Biochemist: How does a binder cover exposed hydrophobic side chains when acidic ones lie all around them? That is the problem at this site on a C39 family peptidase from Caldilineaceae.

The target is: MHLLRVSHQRQRQPSDCLAACAAMVLAYNGIDYHYSQLLRLLRIQPHGTAFSALNALASLGVEVEIGRGARSDLEHHLDSGVPPILFVNTGMLSYWTSETGHAVVLIGLDNEVAHLHDPALDEPNKAIPYIELEMAWIEQDQLYAILIADMPRRP

The starting design, an 89-residue minibinder, is: SEEKEKKIKELKEELEELQEESRDKAYEIKGEYKEAIEEAEENLEGEELEEEKERLKEETSEKKAKLRDKFLEKDKEIWEKIEEVKEEN

This is the structural model for those sequences.
């Protein structure tokens, strides 16, 4: 079983799940941040923020890639040691009781089971069938993001 | 054993097929909802439009919940079989 060593972080309000996911991935990459800085960069409001706000994290020295993908993209990133942030609809998640747009961090796929950190939960490593995660992910058009420590690359 | 490994591999292939089917069905429901909303917006306005949009949302939510429950039950059954194979002696 191969899970990325992402330290779980709880969101502090219903509206800042994306900031908590960003914090988890930044910490995983060893990047210094302050949570209040993340709230400002991501433009967190009482109603939340757009997933594309993650692009502002480039100012912290990460390369931000946002796209729409498939299972194979998630597997590729996990195999490369990169935990994706996924945008999902909680209405398709059986452990949720309400329906909203929500961000989670995928930390592994093993034996058709998805392992994720849901910032709305106290417990790390929520394990659900991949089929369940995928249905929730499809509701948000399979939107995902990765944050990569910036390295010089020559064209 | 090789026989256990083969049975587990076949069951995991069933999981992959189930995932493909669930994906196809989820997109079908999403597409049907989108088309129904577009048709309503072409033919209705004001309070009638908002009422029809709410009806479509509720109808689609019911379809999605049934889809989820159906595929999660099938997924659970396959996993129960996998665990049964692992525990055989």
């Amino acid at each position: 079983m191969h899970l990325l060593r992402v330290s779980h972080q709880r969101q502090r309000q219903p509206s800042d799940c994306l900031a908590a996911c960003a914090a988890m991935v930044l910490a995983y990459n060893g990047i210094d941040y302050h949570y209040s800085q993340l709230l400002r960069l991501l433009r967190i409001q009482p109603h939340g923020t757009a997933f594309s706000a993650l692009n502002a994290l480039a100012s912290l020295g990460v390369e931000v890639e946002i796209g729409r993908g498939a299972r194979s993209d998630l597997e590729h990133h996990l195999d490369s040691g990169v935990p994706p942030i996924l945008f999902v609809n909680t209405g398709m998640l059986s452990y949720w009781t309400s329906e909203t747009g929500h961000a989670v961090v995928l930390i592994g796929l093993d034996n058709e089971v998805a392992h994720l950190h849901d910032p709305a939960l106290d417990e790390p490593n929520k394990a659900i069938p991949y089929i369940e995660l995928e249905m929730a992910w499809i509701e948000q058009d399979q939107l995902y993001a990765i944050l990569i420590a910036d390295m010089p690359r020559r064209p | 054993s090789e026989e256990k490994e083969k049975k587990i591999k076949e069951l995991k292939e069933e999981l992959e097929e189930l995932q493909e089917e669930s994906r196809d069905k989820a997109y079908e429901i999403k597409g049907e909802y989108k088309e129904a909303i577009e048709e309503a917006e072409e033919n209705l306005e004001g309070e009638e439009l908002e009422e029809e949009k709410e009806r479509l949302k509720e109808e689609t939510s019911e379809k999605k919940a049934k889809l989820r429950d159906k595929f999660l039950e099938k997924d659970k059954e396959i996993w129960e079989k996998i665990e049964e194979v692992k525990e055989e002696n």

Structural biologist: Two binder helices lie across the target's M92, I131, M135 and I138, while basic side chains reach its E134, E139 and D141. All structures and binding effects here are computed, and none has been tested experimentally.

Biochemist: What does K30N do in the binder?

Structural biologist: K30 forms a salt bridge with target D141 and a hydrogen bond to the backbone of target I138. With asparagine, the design is predicted to bind far worse. It has no reliable placement on the target, so I can only infer that lysine's charge or reach is missed.

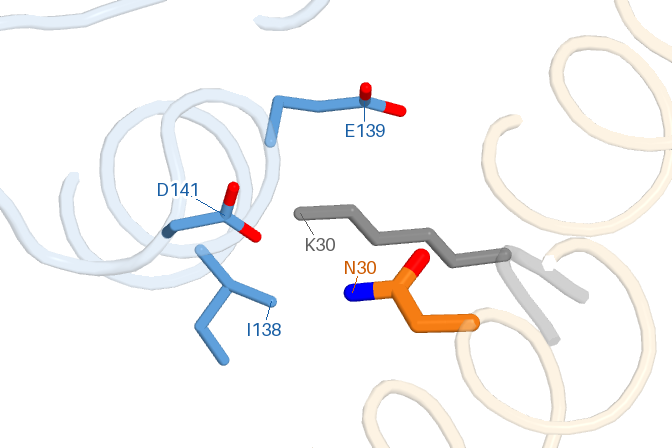
K30N near target I138, E139 and D141, with the old side chain gray, the new one orange and target residues blue. Only one of the repeated predictions is pictured each time, with dashes for its possible hydrogen bonds; the description keeps to bonds found in a majority of the models.

Biochemist: And R23I together with K64R?

Structural biologist: R23 pairs with target E134 and touches I138; K64 pairs with target E139 and touches M92. The combination is predicted to be deleterious. I23 keeps the packing but loses the salt bridge, R64 adds one to target E99, and binder L15, L18 and L72 lose contacts. Either mutation could be responsible.

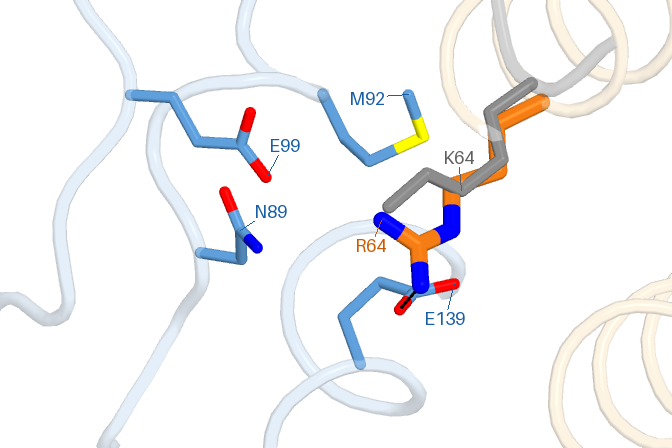
K64R beside target M92, E99 and E139.

Biochemist: What about E16M?

Structural biologist: E16 sits near a like charge, target E112. The mutation is predicted to be neutral and is not kept. M16 makes no lasting contact, and the repulsion it removes probably costs little.

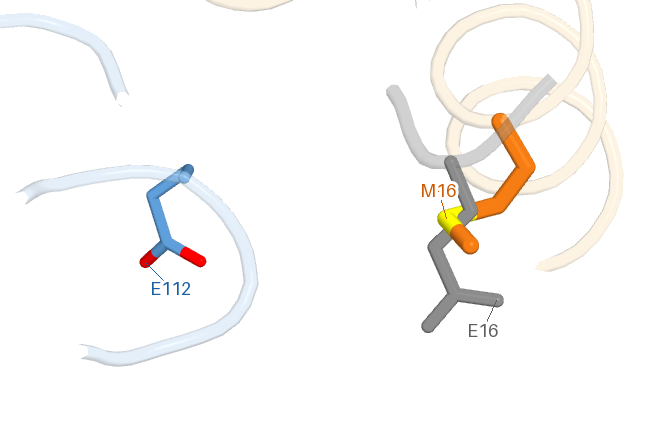
E16M beside target E112.

Biochemist: How do S22Y and L72Q fare together?

Structural biologist: S22 rests against target I131, and L72 against target P129 and E132. This design is expected to be a much weaker binder than the start. Its position on the target is uncertain. Tyrosine may crowd a tight space, or glutamine may spoil nonpolar packing, but the effects cannot be separated.

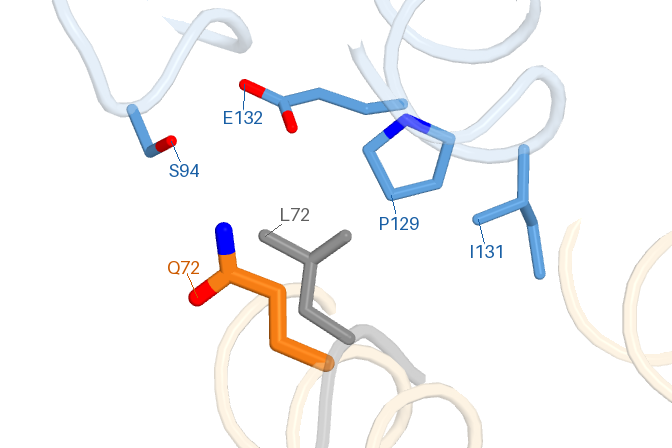
L72Q laid onto the earlier design's pose, near target P129, I131 and E132.

Biochemist: What happens with Y27F and K30G?

Structural biologist: Y27 lies against target I138 and hydrogen-bonds to Q142, while K30 holds the target's D141 and I138 backbone. The pair is predicted to be damaging. F27 keeps the packing but lacks the hydrogen-bonding hydroxyl, and G30 makes no steady contact. Binder E16 gains a salt bridge to target R71, while binder L15 leaves target E112. The lost polar bonds are a plausible cause, though the contacts don't explain why this is milder than K30N.

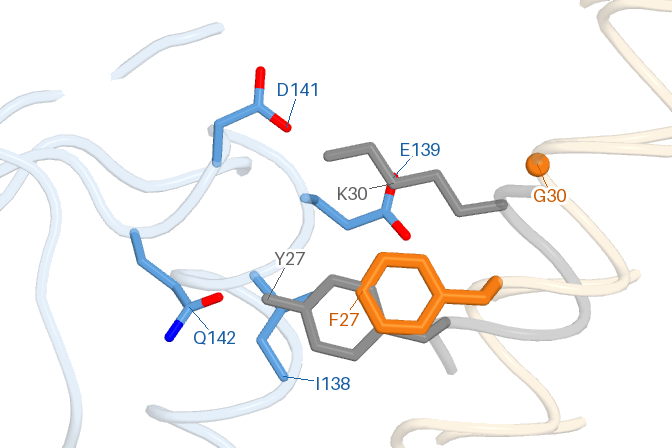
Y27F and K30G with target I138, D141 and Q142.

Biochemist: And W79R, on the second helix?

Structural biologist: W79 leans on target N111 and E112. Arginine is predicted to be beneficial, making this the best design so far. R79 touches only E112, without a salt bridge. A positive charge may simply suit this acidic neighborhood better than a bulky ring.

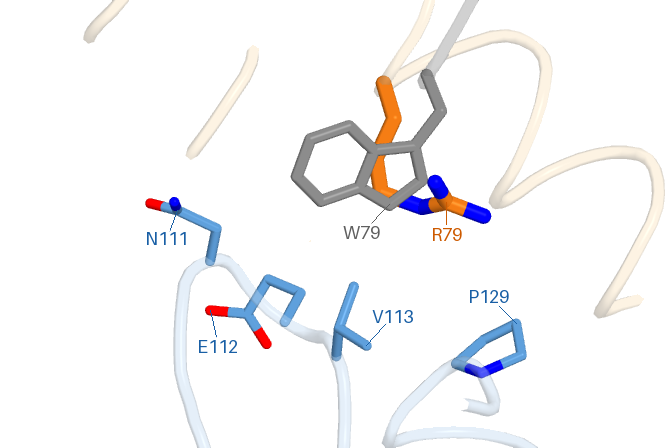
W79R near target N111 and E112.

Biochemist: What does adding I82R and K86R do?

Structural biologist: Neither I82 nor K86 has a steady partner on the target. The design is predicted to bind better than W79R alone, and both mutations carry forward with it. R82 forms a salt bridge with target E112, while R86 stays unengaged. That bridge is the likeliest explanation, although neither mutation is seen alone.

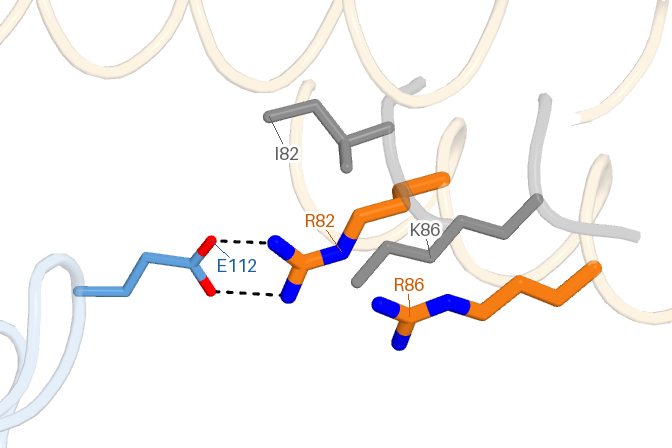
I82R and K86R with target E112.

Biochemist: On that background, what about K30Q?

Structural biologist: K30 still bonds to the target's D141 and I138 backbone. Glutamine is predicted to be strongly deleterious. Q30 hydrogen-bonds to both partners but cannot form a salt bridge. Binder K34 picks up one with D141, and binder Y27 and F71 gain packing, but binder S61 and K64 lose target E99, and binder R23 loses target I138. Since every replacement so far removes the charge, I infer that hydrogen bonding alone is insufficient here.

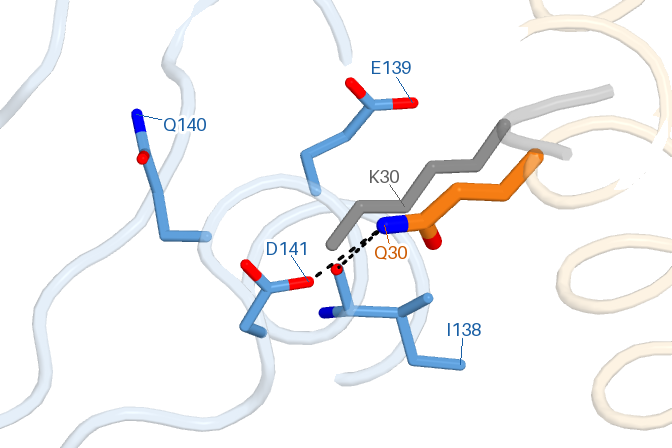
K30Q among target I138, E139 and D141.

Biochemist: How about Q19M with L72V?

Structural biologist: Q19 hydrogen-bonds to the target's N111 backbone and touches I131; L72 meets target P129 and E132. The result is expected to be a weaker binder than the best design so far. M19 lies against target Y130, I131 and E134 without that hydrogen bond, and the shorter V72 only grazes the target. Either loss might outweigh the added packing.

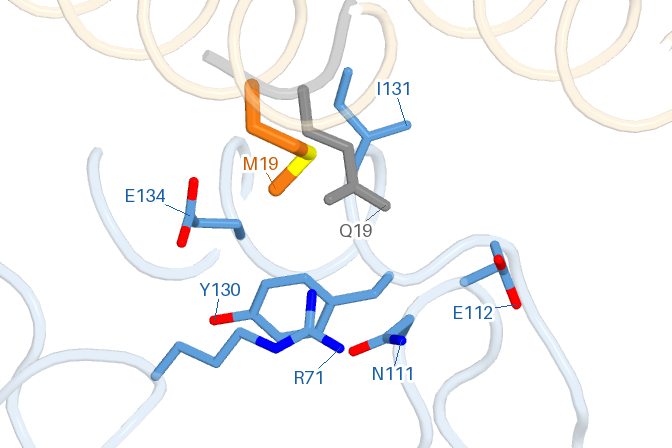
Q19M near target N111, Y130, I131 and E134.

Biochemist: What does R68Y do?

Structural biologist: R68 donates a hydrogen bond to the target's G91 backbone and lies along its M92 and S94. Tyrosine is predicted to be highly damaging. No dependable binding arrangement emerges, perhaps because a rigid ring cannot follow arginine's flexible path to that backbone.

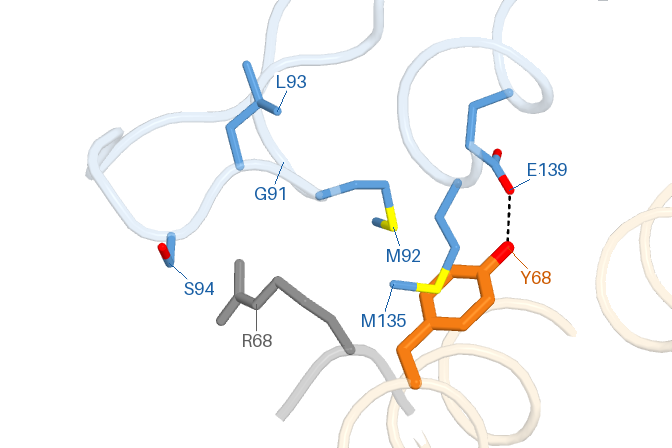
R68Y beside target G91, M92 and S94.

Biochemist: And A26V?

Structural biologist: A26 touches only target I138. Valine is predicted to be advantageous and joins the best design so far. V26 reaches target M92, M135, I138 and E139. Binder S22 and F71 also gain contact with M135 as binder R68 gives it up, and binder K30 settles against E139. The extra methyl groups probably fill spare room over the hydrophobic patch.

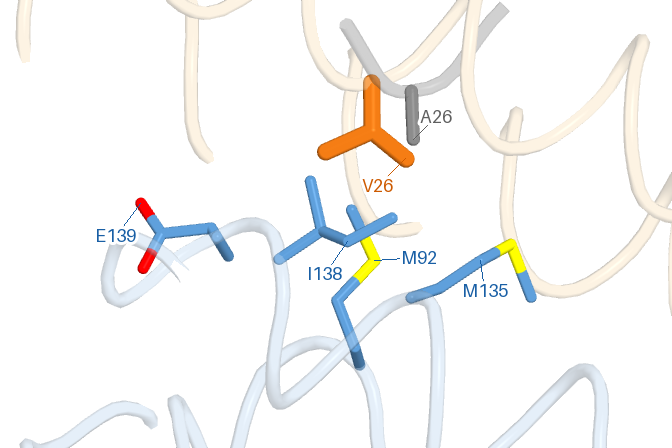
A26V among target M92, M135, I138 and E139.

Biochemist: What comes of Q19R?

Structural biologist: Q19 still engages the target's N111 backbone and I131. Arginine is predicted to be tolerated, with no gain, so glutamine stays. R19 preserves both contacts and adds target Y130, but approaches the positive target R71. Extra packing and repulsion may cancel.

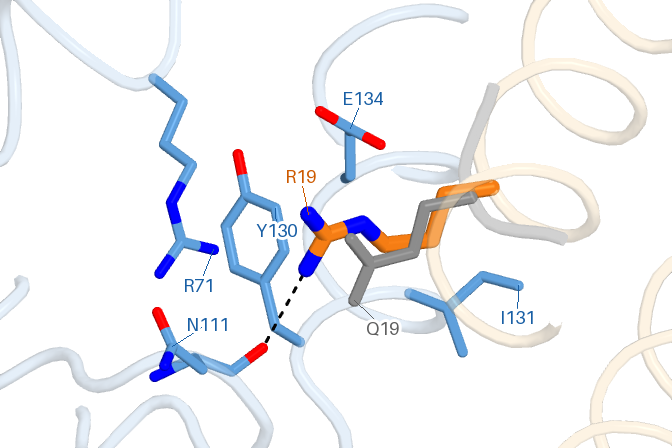
Q19R near target R71, N111, Y130 and I131.

Biochemist: What about K76A?

Structural biologist: K76 has no persistent target contact. The design is predicted to bind about as well, and the mutation is not adopted. A76 has no partner either, which likely explains the indifference.

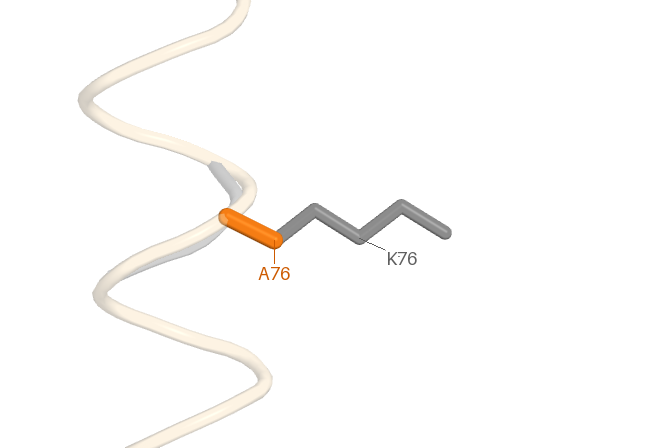
K76A, with no target residue close enough to draw.

Biochemist: And E83A?

Structural biologist: E83 also lacks a steady partner. This mutation is predicted to be neutral and is left out. A83 remains unengaged, and a new contact between binder R68 and target L93 apparently adds little.

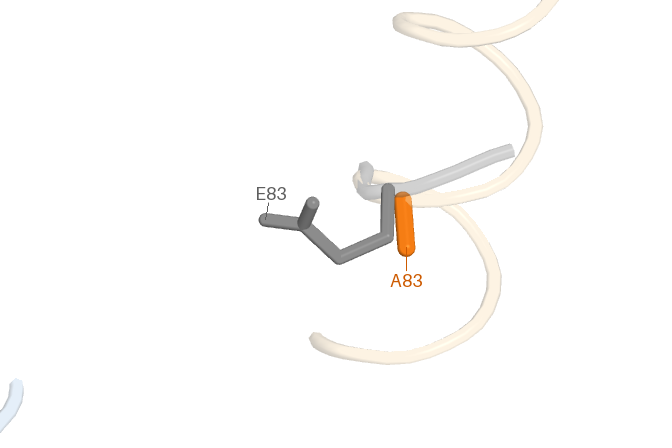
E83A, with no target residue near enough to show.

Biochemist: How does R68N fare?

Structural biologist: R68 still holds the target's G91 backbone and touches its M92 and S94. With asparagine, the design is expected to be a far weaker binder. N68 keeps only M92. On the other helix, binder V26 loses M92 and binder K30 loses its bond to the target's I138 backbone. Together with R68Y, this suggests that arginine's long reach to the backbone helps seat the whole binder.

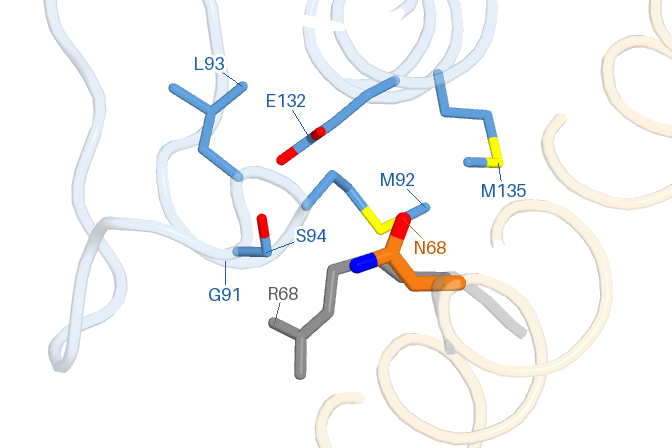
R68N beside target G91, M92 and S94.

Biochemist: Which design is best overall?

Structural biologist: The one carrying A26V, W79R, I82R and K86R. It is predicted to bind far better than the start, with a confidently modeled interface.

Its sequence is: SEEKEKKIKELKEELEELQEESRDKVYEIKGEYKEAIEEAEENLEGEELEEEKERLKEETSEKKAKLRDKFLEKDKEIREKREEVREEN

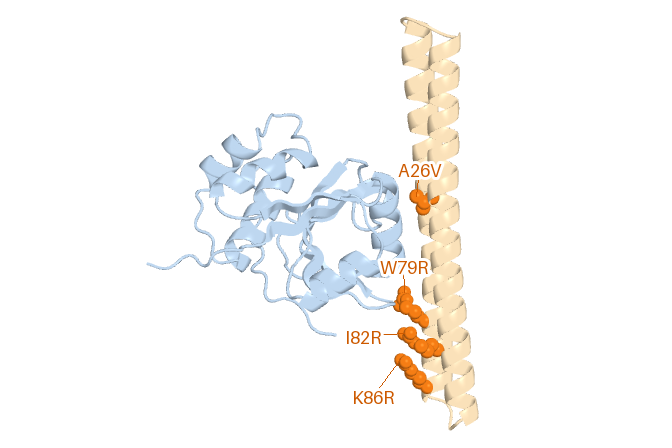
The final complex, with the target pale blue, the binder pale orange and side chains that differ from the start as orange spheres.

Biochemist: So what does this target want from a binder?

Structural biologist: The predictions favor snug nonpolar packing flanked by long, positive side chains. Valine at binder position 26 fits among target M92, M135 and I138, while binder L18, S22 and F71 cover target I131. Binder K30 appears essential for target D141 and the nearby backbone, as does binder R68 for the target's G91 backbone. Arginine near target E112 is favored at binder position 79 and probably 82.

They argue against shortening or neutralizing K30 and R68, or putting a ring at 68. More tentatively, because these changed only in pairs, they favor keeping the binder's hydrogen bonds from 19 and 27, a small residue at 22, the salt bridge from R23 and leucine at 72. Binder positions 16, 76 and 83 look tolerant of change.